User: The target is an acyl-CoA N-acyltransferase from Akkermansia glycaniphila, and the binder is a 71-residue miniprotein.

Target: MLISAARHRDIPALLELAESVRDSFPDYDEADYSRTFRRNIGRGSVLCIRSGATIAAALIYSPSHAAIGYLAVRHTIRRQGLGTALMRAAMESLGHTRPIYLHALRKNDEPGGSLHSFYTSLGFTPAQEETIEGIPYLRWIRHPQAMDAEHT

Starting design: MTRAFDYFETADALMDWLEAKGFSARTRLRIAARAQRERADDPEFVRDLADYRADLREYLREQRRRRRRRR

Predicted starting complex, target first:
């Protein structure tokens, strides 16, 4: 699988992906997602895996605040490790000197659930509950490992 | 009451995070406005968010016009 930075011409395929997984997110609005992709592509913070004319998976990260903001994997391809590959590429891009954060919806965060296991397998631990505009989230943190600390 | 979003050192860090999340534009505007209120004693933070908030408000006004034209 080949991970690359998204380009502005990828936006129609990114929107199709976002719509296809919309049930995993609080609200879908095509205009809002179009704006999101355009601005983040302009900053170089969108990674994707292409499959022909479509996009199989995409990730948006925040370099200034080391965070993963958005991850979408087409559900028909999920068992192929695309989410793991994108997460690892983003974490490598963010570096090893600072914690990496993400916020997950509490409604999807049941112990033993597939999403909870996914973050745990990547080395994230659950940290702080936060209510953001009335919606409960759980903040996850990936700390540098002892081996990673040797590179600072 | 926790101090929401106080771990963002700069307005740019907050904006980068907001833009990376799959939030609606309305949610982004409300978070930015709250953060500005909670950090009102930091005029640099307030000033640096001003353009971001204005951009979101204009975008939301345009979306309301588009929805009205469709009806």
């Amino acid at each position: 699988m080949l991970i690359s930075a998204a380009r502005h011409r990828d936006i129609p395929a990114l929107l199709e992906l976002a719509e296809s997984v919309r049930d995993s997110f609080p609200d879908y609005d095509e205009a809002d997602y179009s704006r999101t992709f355009r601005r983040n592509i302009g900053r170089g913070s969108v990674l994707c895996i292409r499959s022909g004319a479509t996009i199989a998976a995409a990730l948006i990260y925040s370099p200034s605040h080391a965070a993963i903001g958005y991850l979408a994997v087409r559900h028909t391809i999920r068992r192929q490790g695309l989410g793991t590959a994108l997460m690892r590429a983003a974490m490598e891009s963010l570096g090893h000197t600072r914690p990496i954060y993400l916020h997950a919806l509490r409604k999807n965060d049941e112990p033993g659930g597939s999403l909870h296991s996914f973050y745990t397998s990547l080395g994230f631990t659950p940290a702080q509950e936060e209510t953001i505009e009335g919606i409960p989230y759980l903040r996850w943190i990936r700390h540098p490992q002892a081996m990673d600390a040797e590179h600072t | 009451m926790t101090r929401a979003f106080d771990y963002f050192e700069t307005a740019d860090a907050l904006m980068d995070w907001l833009e990376a999340k799959g939030f609606s534009a309305r949610t982004r505007l409300r978070i930015a406005a709250r953060a500005q209120r909670e950090r009102a004693d930091d005029p640099e933070f307030v000033r640096d968010l001003a353009d971001y908030r204005a951009d979101l408000r204009e975008y939301l006004r345009e979306q309301r016009r588009r929805r009205r034209r469709r009806r």

How does this design sit?

Model: Its first helix lies against the target's strands, with Asp16 and Glu19 reaching target Arg35, Arg39 and Arg43. Binder Tyr7 and Phe8 rest on target His65, the second helix meets target Ile132 and Glu133, and Tyr59 in the third touches target Asp32 and Arg35. All structures and binding effects here come from computation, not measurement.

User: Is F8A/Y52V a gain-of-affinity variant?

Model: No, it reduces predicted affinity. Ala8 loses the contact that the Phe8 ring makes with target His65, and binder Tyr7 slips off that histidine too. Position 52 has no steady contact either way, though it could affect the fold. The starting design remains the template.

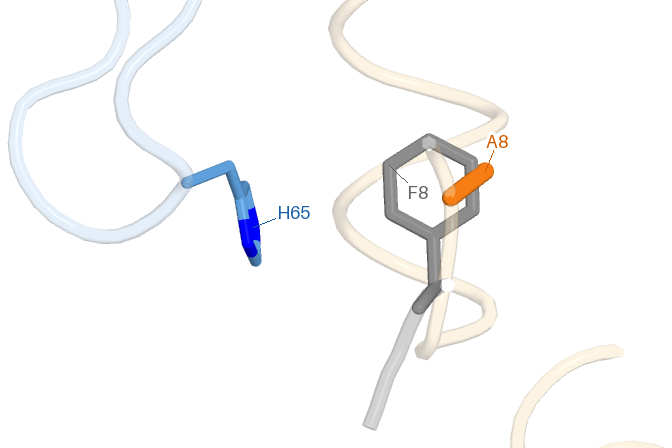
F8A beside target His65, with the old side chain gray, the new one orange and target residues blue. These views use one predicted model apiece and draw its polar contacts as dashes; a bond that most other predictions lack is treated as absent in the text.

User: Does D16E/K21L improve binding, or is it a liability?

Model: It's a predicted liability. Glu16 keeps the salt bridge to target Arg43 and adds a hydrogen bond to target Ser62. Leu21 still touches target Gly69 but cannot make the lysine's hydrogen bond to the target's His103 backbone. These contacts don't clearly explain the decline.

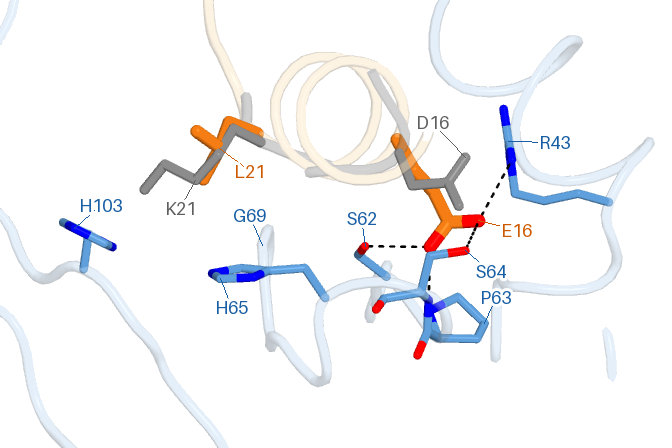
D16E/K21L with target Arg43, Ser62, Ser64, Gly69 and His103.

User: After Y7E/K21M, does binding go down?

Model: No, it is predicted to go up. Glu7 stays on target His65 and exchanges the tyrosine's hydrogen bond to target Glu130 for a salt bridge with target Arg139. Met21 keeps the Gly69 contact while giving up the bond to target His103. The new charge pair plausibly helps, but either replacement could be responsible. Both enter the template.

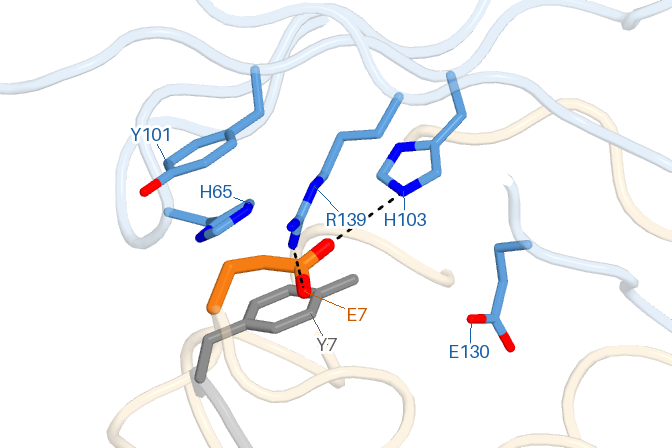
Y7E with target His65, Glu130 and Arg139.

User: Tell me whether F23M/R28Y gains or loses affinity.

Model: It loses a great deal in the prediction, and no reliable binding arrangement emerges. In the template, Phe23 leans on target Ile132, and Arg28 hydrogen-bonds to target Thr36. Losing the first ring or accommodating a new one at 28 may be the trouble.

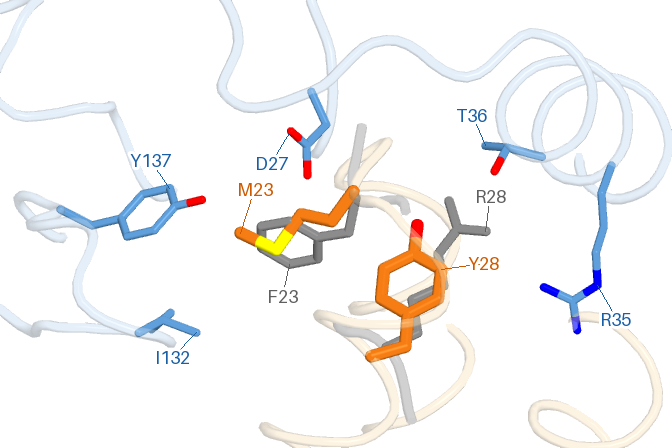
F23M/R28Y with target Arg35, Thr36 and Ile132.

User: With R28S/Y59R, does the binder become less sticky?

Model: Yes, far less sticky as modelled, with no dependable placement on the target. The template's Tyr59 hydrogen-bonds to target Ala31 and Asp32 and lies against Arg35. An arginine there might be repelled by Arg35, while Ser28 may be too short to reach target Thr36.

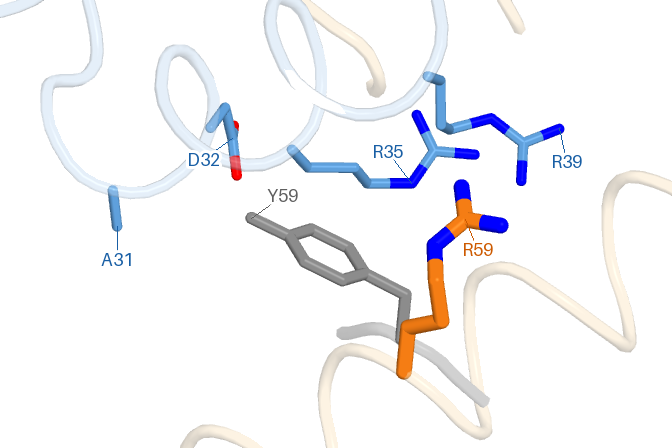
Y59R laid onto the template's pose, with target Ala31, Asp32, Arg35 and Arg39.

User: Does D16K/E19N raise affinity?

Model: No, predicted affinity falls sharply, and the binder's position becomes uncertain. Asp16 normally pairs with target Arg43, and Glu19 with target Arg35 and Arg39. Removing both acids and adding a lysine probably makes this helix a poor electrostatic match.

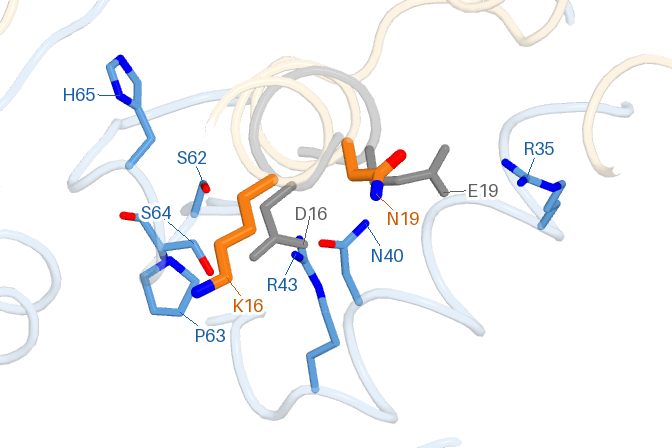
D16K/E19N laid onto the template's pose, with target Arg35, Asn40, Arg43 and Ser64.

User: Is E7T/Y59D a help or a liability?

Model: A serious liability, by the prediction. Thr7 only grazes target His65 and Arg139, so the salt bridge disappears. Asp59 pairs with target Arg35 and Arg39 but loses the tyrosine's contacts with target Ala31 and Asp32. The new charge pairs apparently cannot make up for the combined losses.

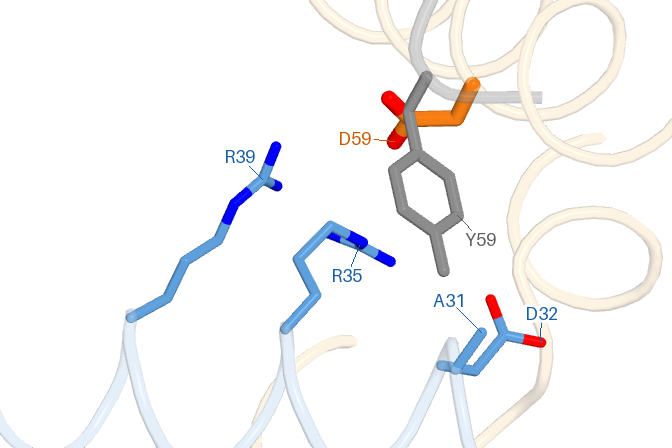
Y59D with target Ala31, Asp32, Arg35 and Arg39.

User: Does binding drop after F8N/E19W?

Model: Yes, modelled binding goes down. Asn8 hardly reaches target His65. Trp19 gives up the arginine salt bridges and settles against target Tyr33, Thr36, Ile60 and Tyr70. The binder shifts, and its Glu7 separates from target Arg139, so the new packing seems to come at the expense of existing contacts.

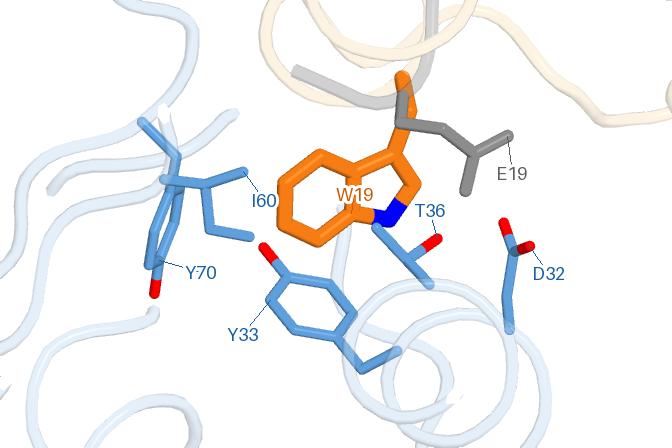
E19W with the old binder laid onto the new pose, beside target Tyr33, Thr36, Ile60 and Tyr70.

User: Does G22M/Y59W gain or lose affinity?

Model: It gains predicted affinity. Gly22, in the loop after the first helix, offers only a backbone hydrogen bond to target Tyr33. Met22 reaches into a largely hydrophobic pocket formed by target Tyr33, Thr36, Phe37, Ile60 and Tyr70. Trp59 loses the tyrosine's hydrogen bonds but covers target Ala31, Asp32 and Arg35. Filling the pocket is a likely benefit, though its share isn't isolated. The template takes both replacements.

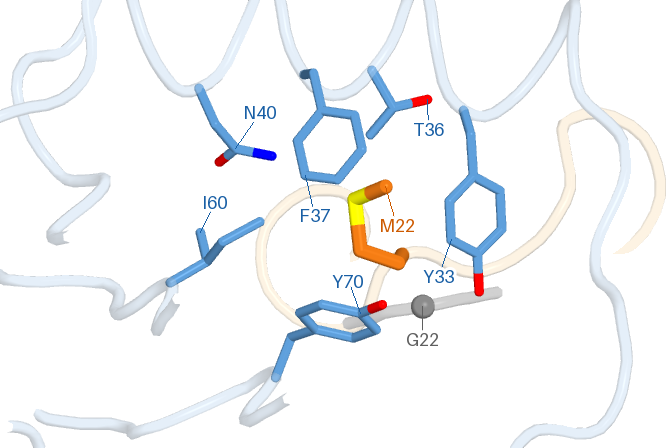
G22M with target Tyr33, Thr36, Phe37, Ile60 and Tyr70.

User: Is the binder less sticky with D12R/R28M?

Model: No, it is expected to become stickier. Arg28 bonds to target Thr36 but sits close to the like charges of target Arg35 and Arg39. Neutral Met28 just brushes that helix, which may relieve repulsion. Tyrosine and serine also remove the charge, yet their variants fare badly, so side-chain shape or the accompanying replacements must matter too. Position 12 stays peripheral, and binder Ser24 gains hydrogen bonds to target Asp27. Both replacements are carried forward.

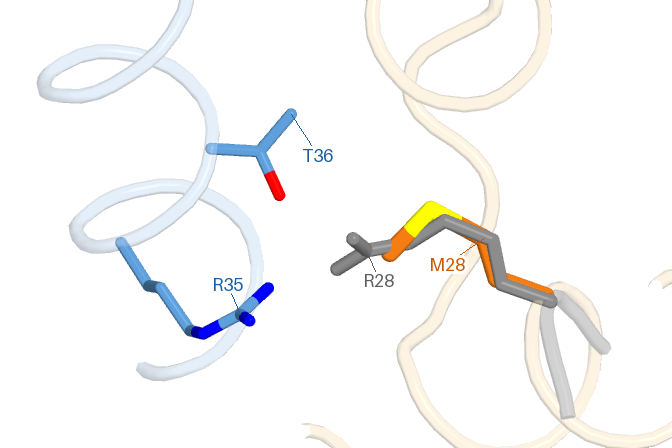
R28M with target Arg35 and Thr36.

User: Is E19R/M21D a gain-of-affinity variant?

Model: No, it greatly reduces computed affinity. Arg19 keeps the backbone bond to target Asn40 but loses the salt bridges to target Arg39 and Arg43, which probably now repel it. Asp21 abandons the methionine's packing against target His103 and Tyr137, and may be costly to bury.

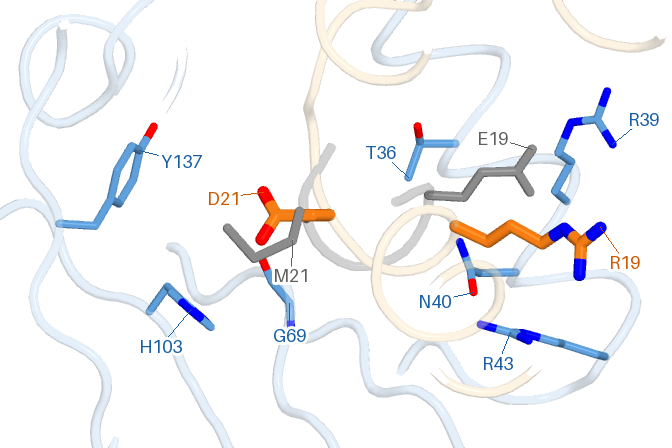
E19R/M21D with target Arg39, Asn40, Arg43, His103 and Tyr137.

User: Does T2R/E19Q improve binding, or hurt it?

Model: Neither; it's about neutral in the prediction. Position 2 goes from skimming target Glu130 to having no steady contact. Gln19 loses the salt bridges but preserves packing on target Thr36 and Arg39 and the backbone bond to Asn40. This suggests that a glutamate-like shape can suffice without the charge. The template is unchanged.

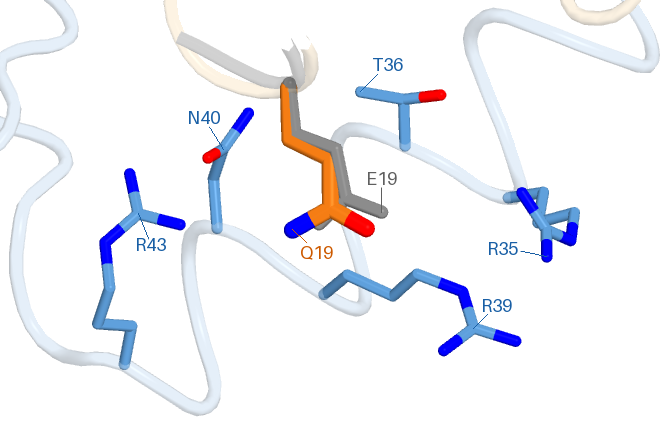
E19Q with target Thr36, Arg39, Asn40 and Arg43.

User: After F23L/L56F, does binding go down?

Model: Yes, it is predicted to fall. Leu23 leaves target Ile132 and only brushes target Tyr137. Phe56, in the third helix, lies more closely against target Arg35 than the leucine does, but that apparently doesn't compensate. As with F23M/R28Y, the result hints that the ring at 23 matters.

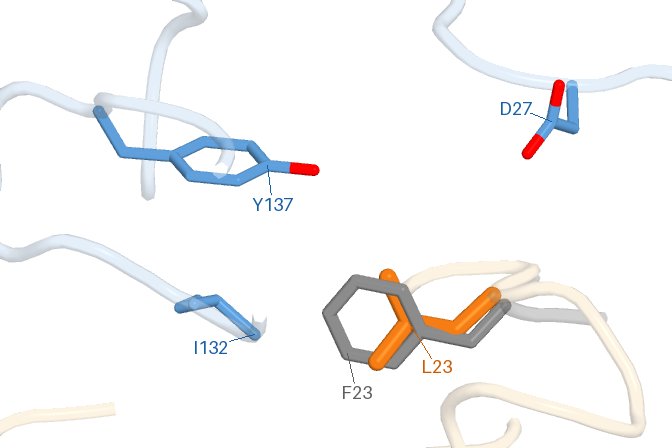
F23L with target Asp27, Ile132 and Tyr137.

User: Tell me whether F8Y/A20F gains or loses affinity.

Model: It loses heavily in the model, which finds no convincing way to dock it. The template's Ala20 fits against target Ile60 and Tyr61, with a backbone hydrogen bond to Tyr70, so a phenyl ring probably lacks room. Tyr8 adds only a hydroxyl near target His65, but cannot be ruled out as a cause.

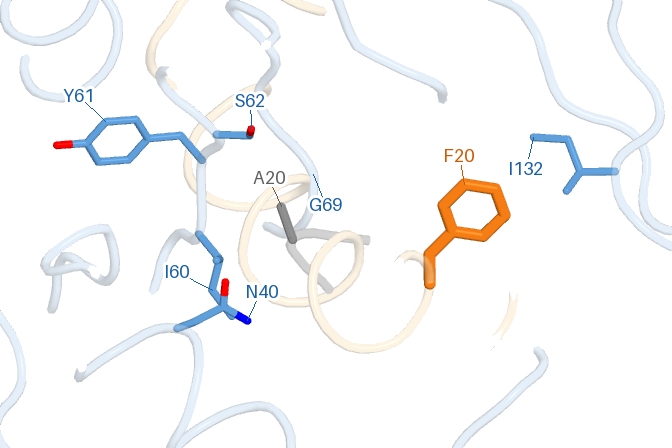
A20F laid onto the template's pose, with target Ile60, Tyr61, Ser62 and Gly69.

User: With R3L/M22F, does the binder become less sticky?

Model: Yes, less sticky as predicted. Leu3 cannot make the arginine's salt bridge with target Glu130. Phe22 touches the same pocket residues as methionine, but binder Ala20 loses its backbone bond to target Tyr70. The rigid ring may nudge the helix away, or the missing charge pair may account for the decline.

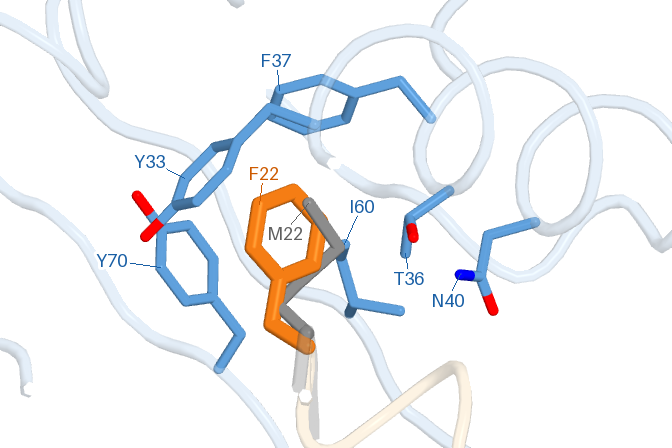
M22F with target Tyr33, Thr36, Phe37, Ile60 and Tyr70.

User: Does T2R/I31Y increase affinity?

Model: No, predicted affinity is essentially unchanged. Arg2 again finds no steady partner. Tyr31 keeps the isoleucine's contact with target Ile132 and drops the one with Glu133, so the larger side chain seems tolerated without adding anything.

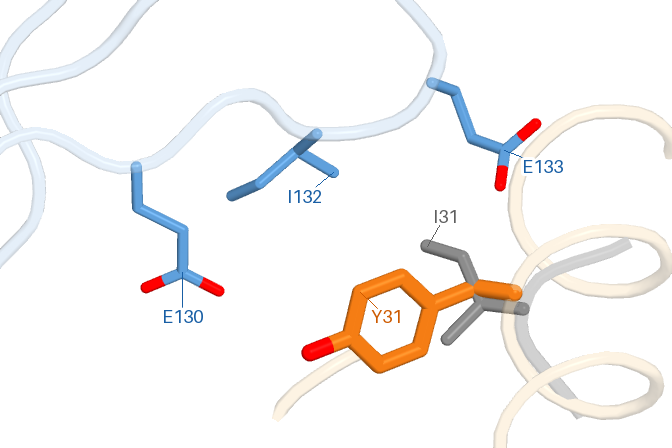
I31Y with target Glu130, Ile132 and Glu133.

User: Which design is best overall?

Model: The template carrying Y7E/D12R/K21M/G22M/R28M/Y59W. It is predicted to bind far better than the starting design, with a confidently modelled interface.

Final design: MTRAFDEFETARALMDWLEAMMFSARTMLRIAARAQRERADDPEFVRDLADYRADLREWLREQRRRRRRRR

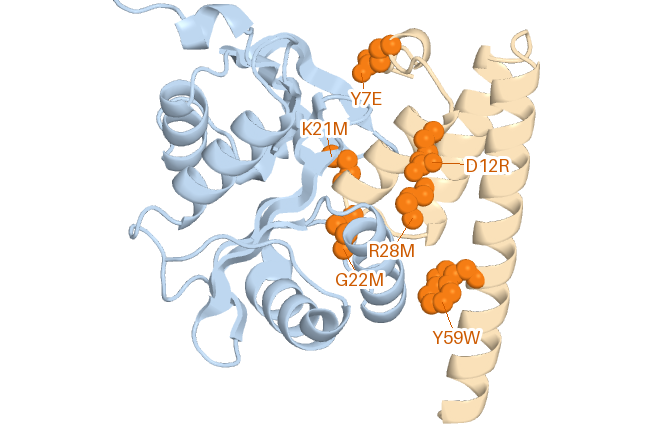
The final complex, with the target pale blue, the binder pale orange and side chains that differ from the start as orange spheres.

User: What does this target want from a binder?

Model: The predictions favor a hydrophobic center at binder positions 20 to 23: a small alanine against the target's strands, methionine beside target His103 and Tyr137, another methionine in the pocket between target Tyr33 and Tyr70, and phenylalanine on target Ile132. Aromatic rings at binder positions 8 and 17 cover target His65, and a third at 59 covers target Ala31 and Arg35.

Around that center, they favor matching charges: binder Arg3 with target Glu130, Glu7 with target Arg139, and Asp16 with target Arg43. Position 19 takes glutamate or glutamine, and uncharged methionine suits 28.

They disfavor bulk at 20, charged residues at 59, aspartate at 21, losing the rings at 8 or 23, and positive charges at 16 or 19 facing the target's arginines. Because every variant pairs two replacements, these preferences for individual positions remain inferences.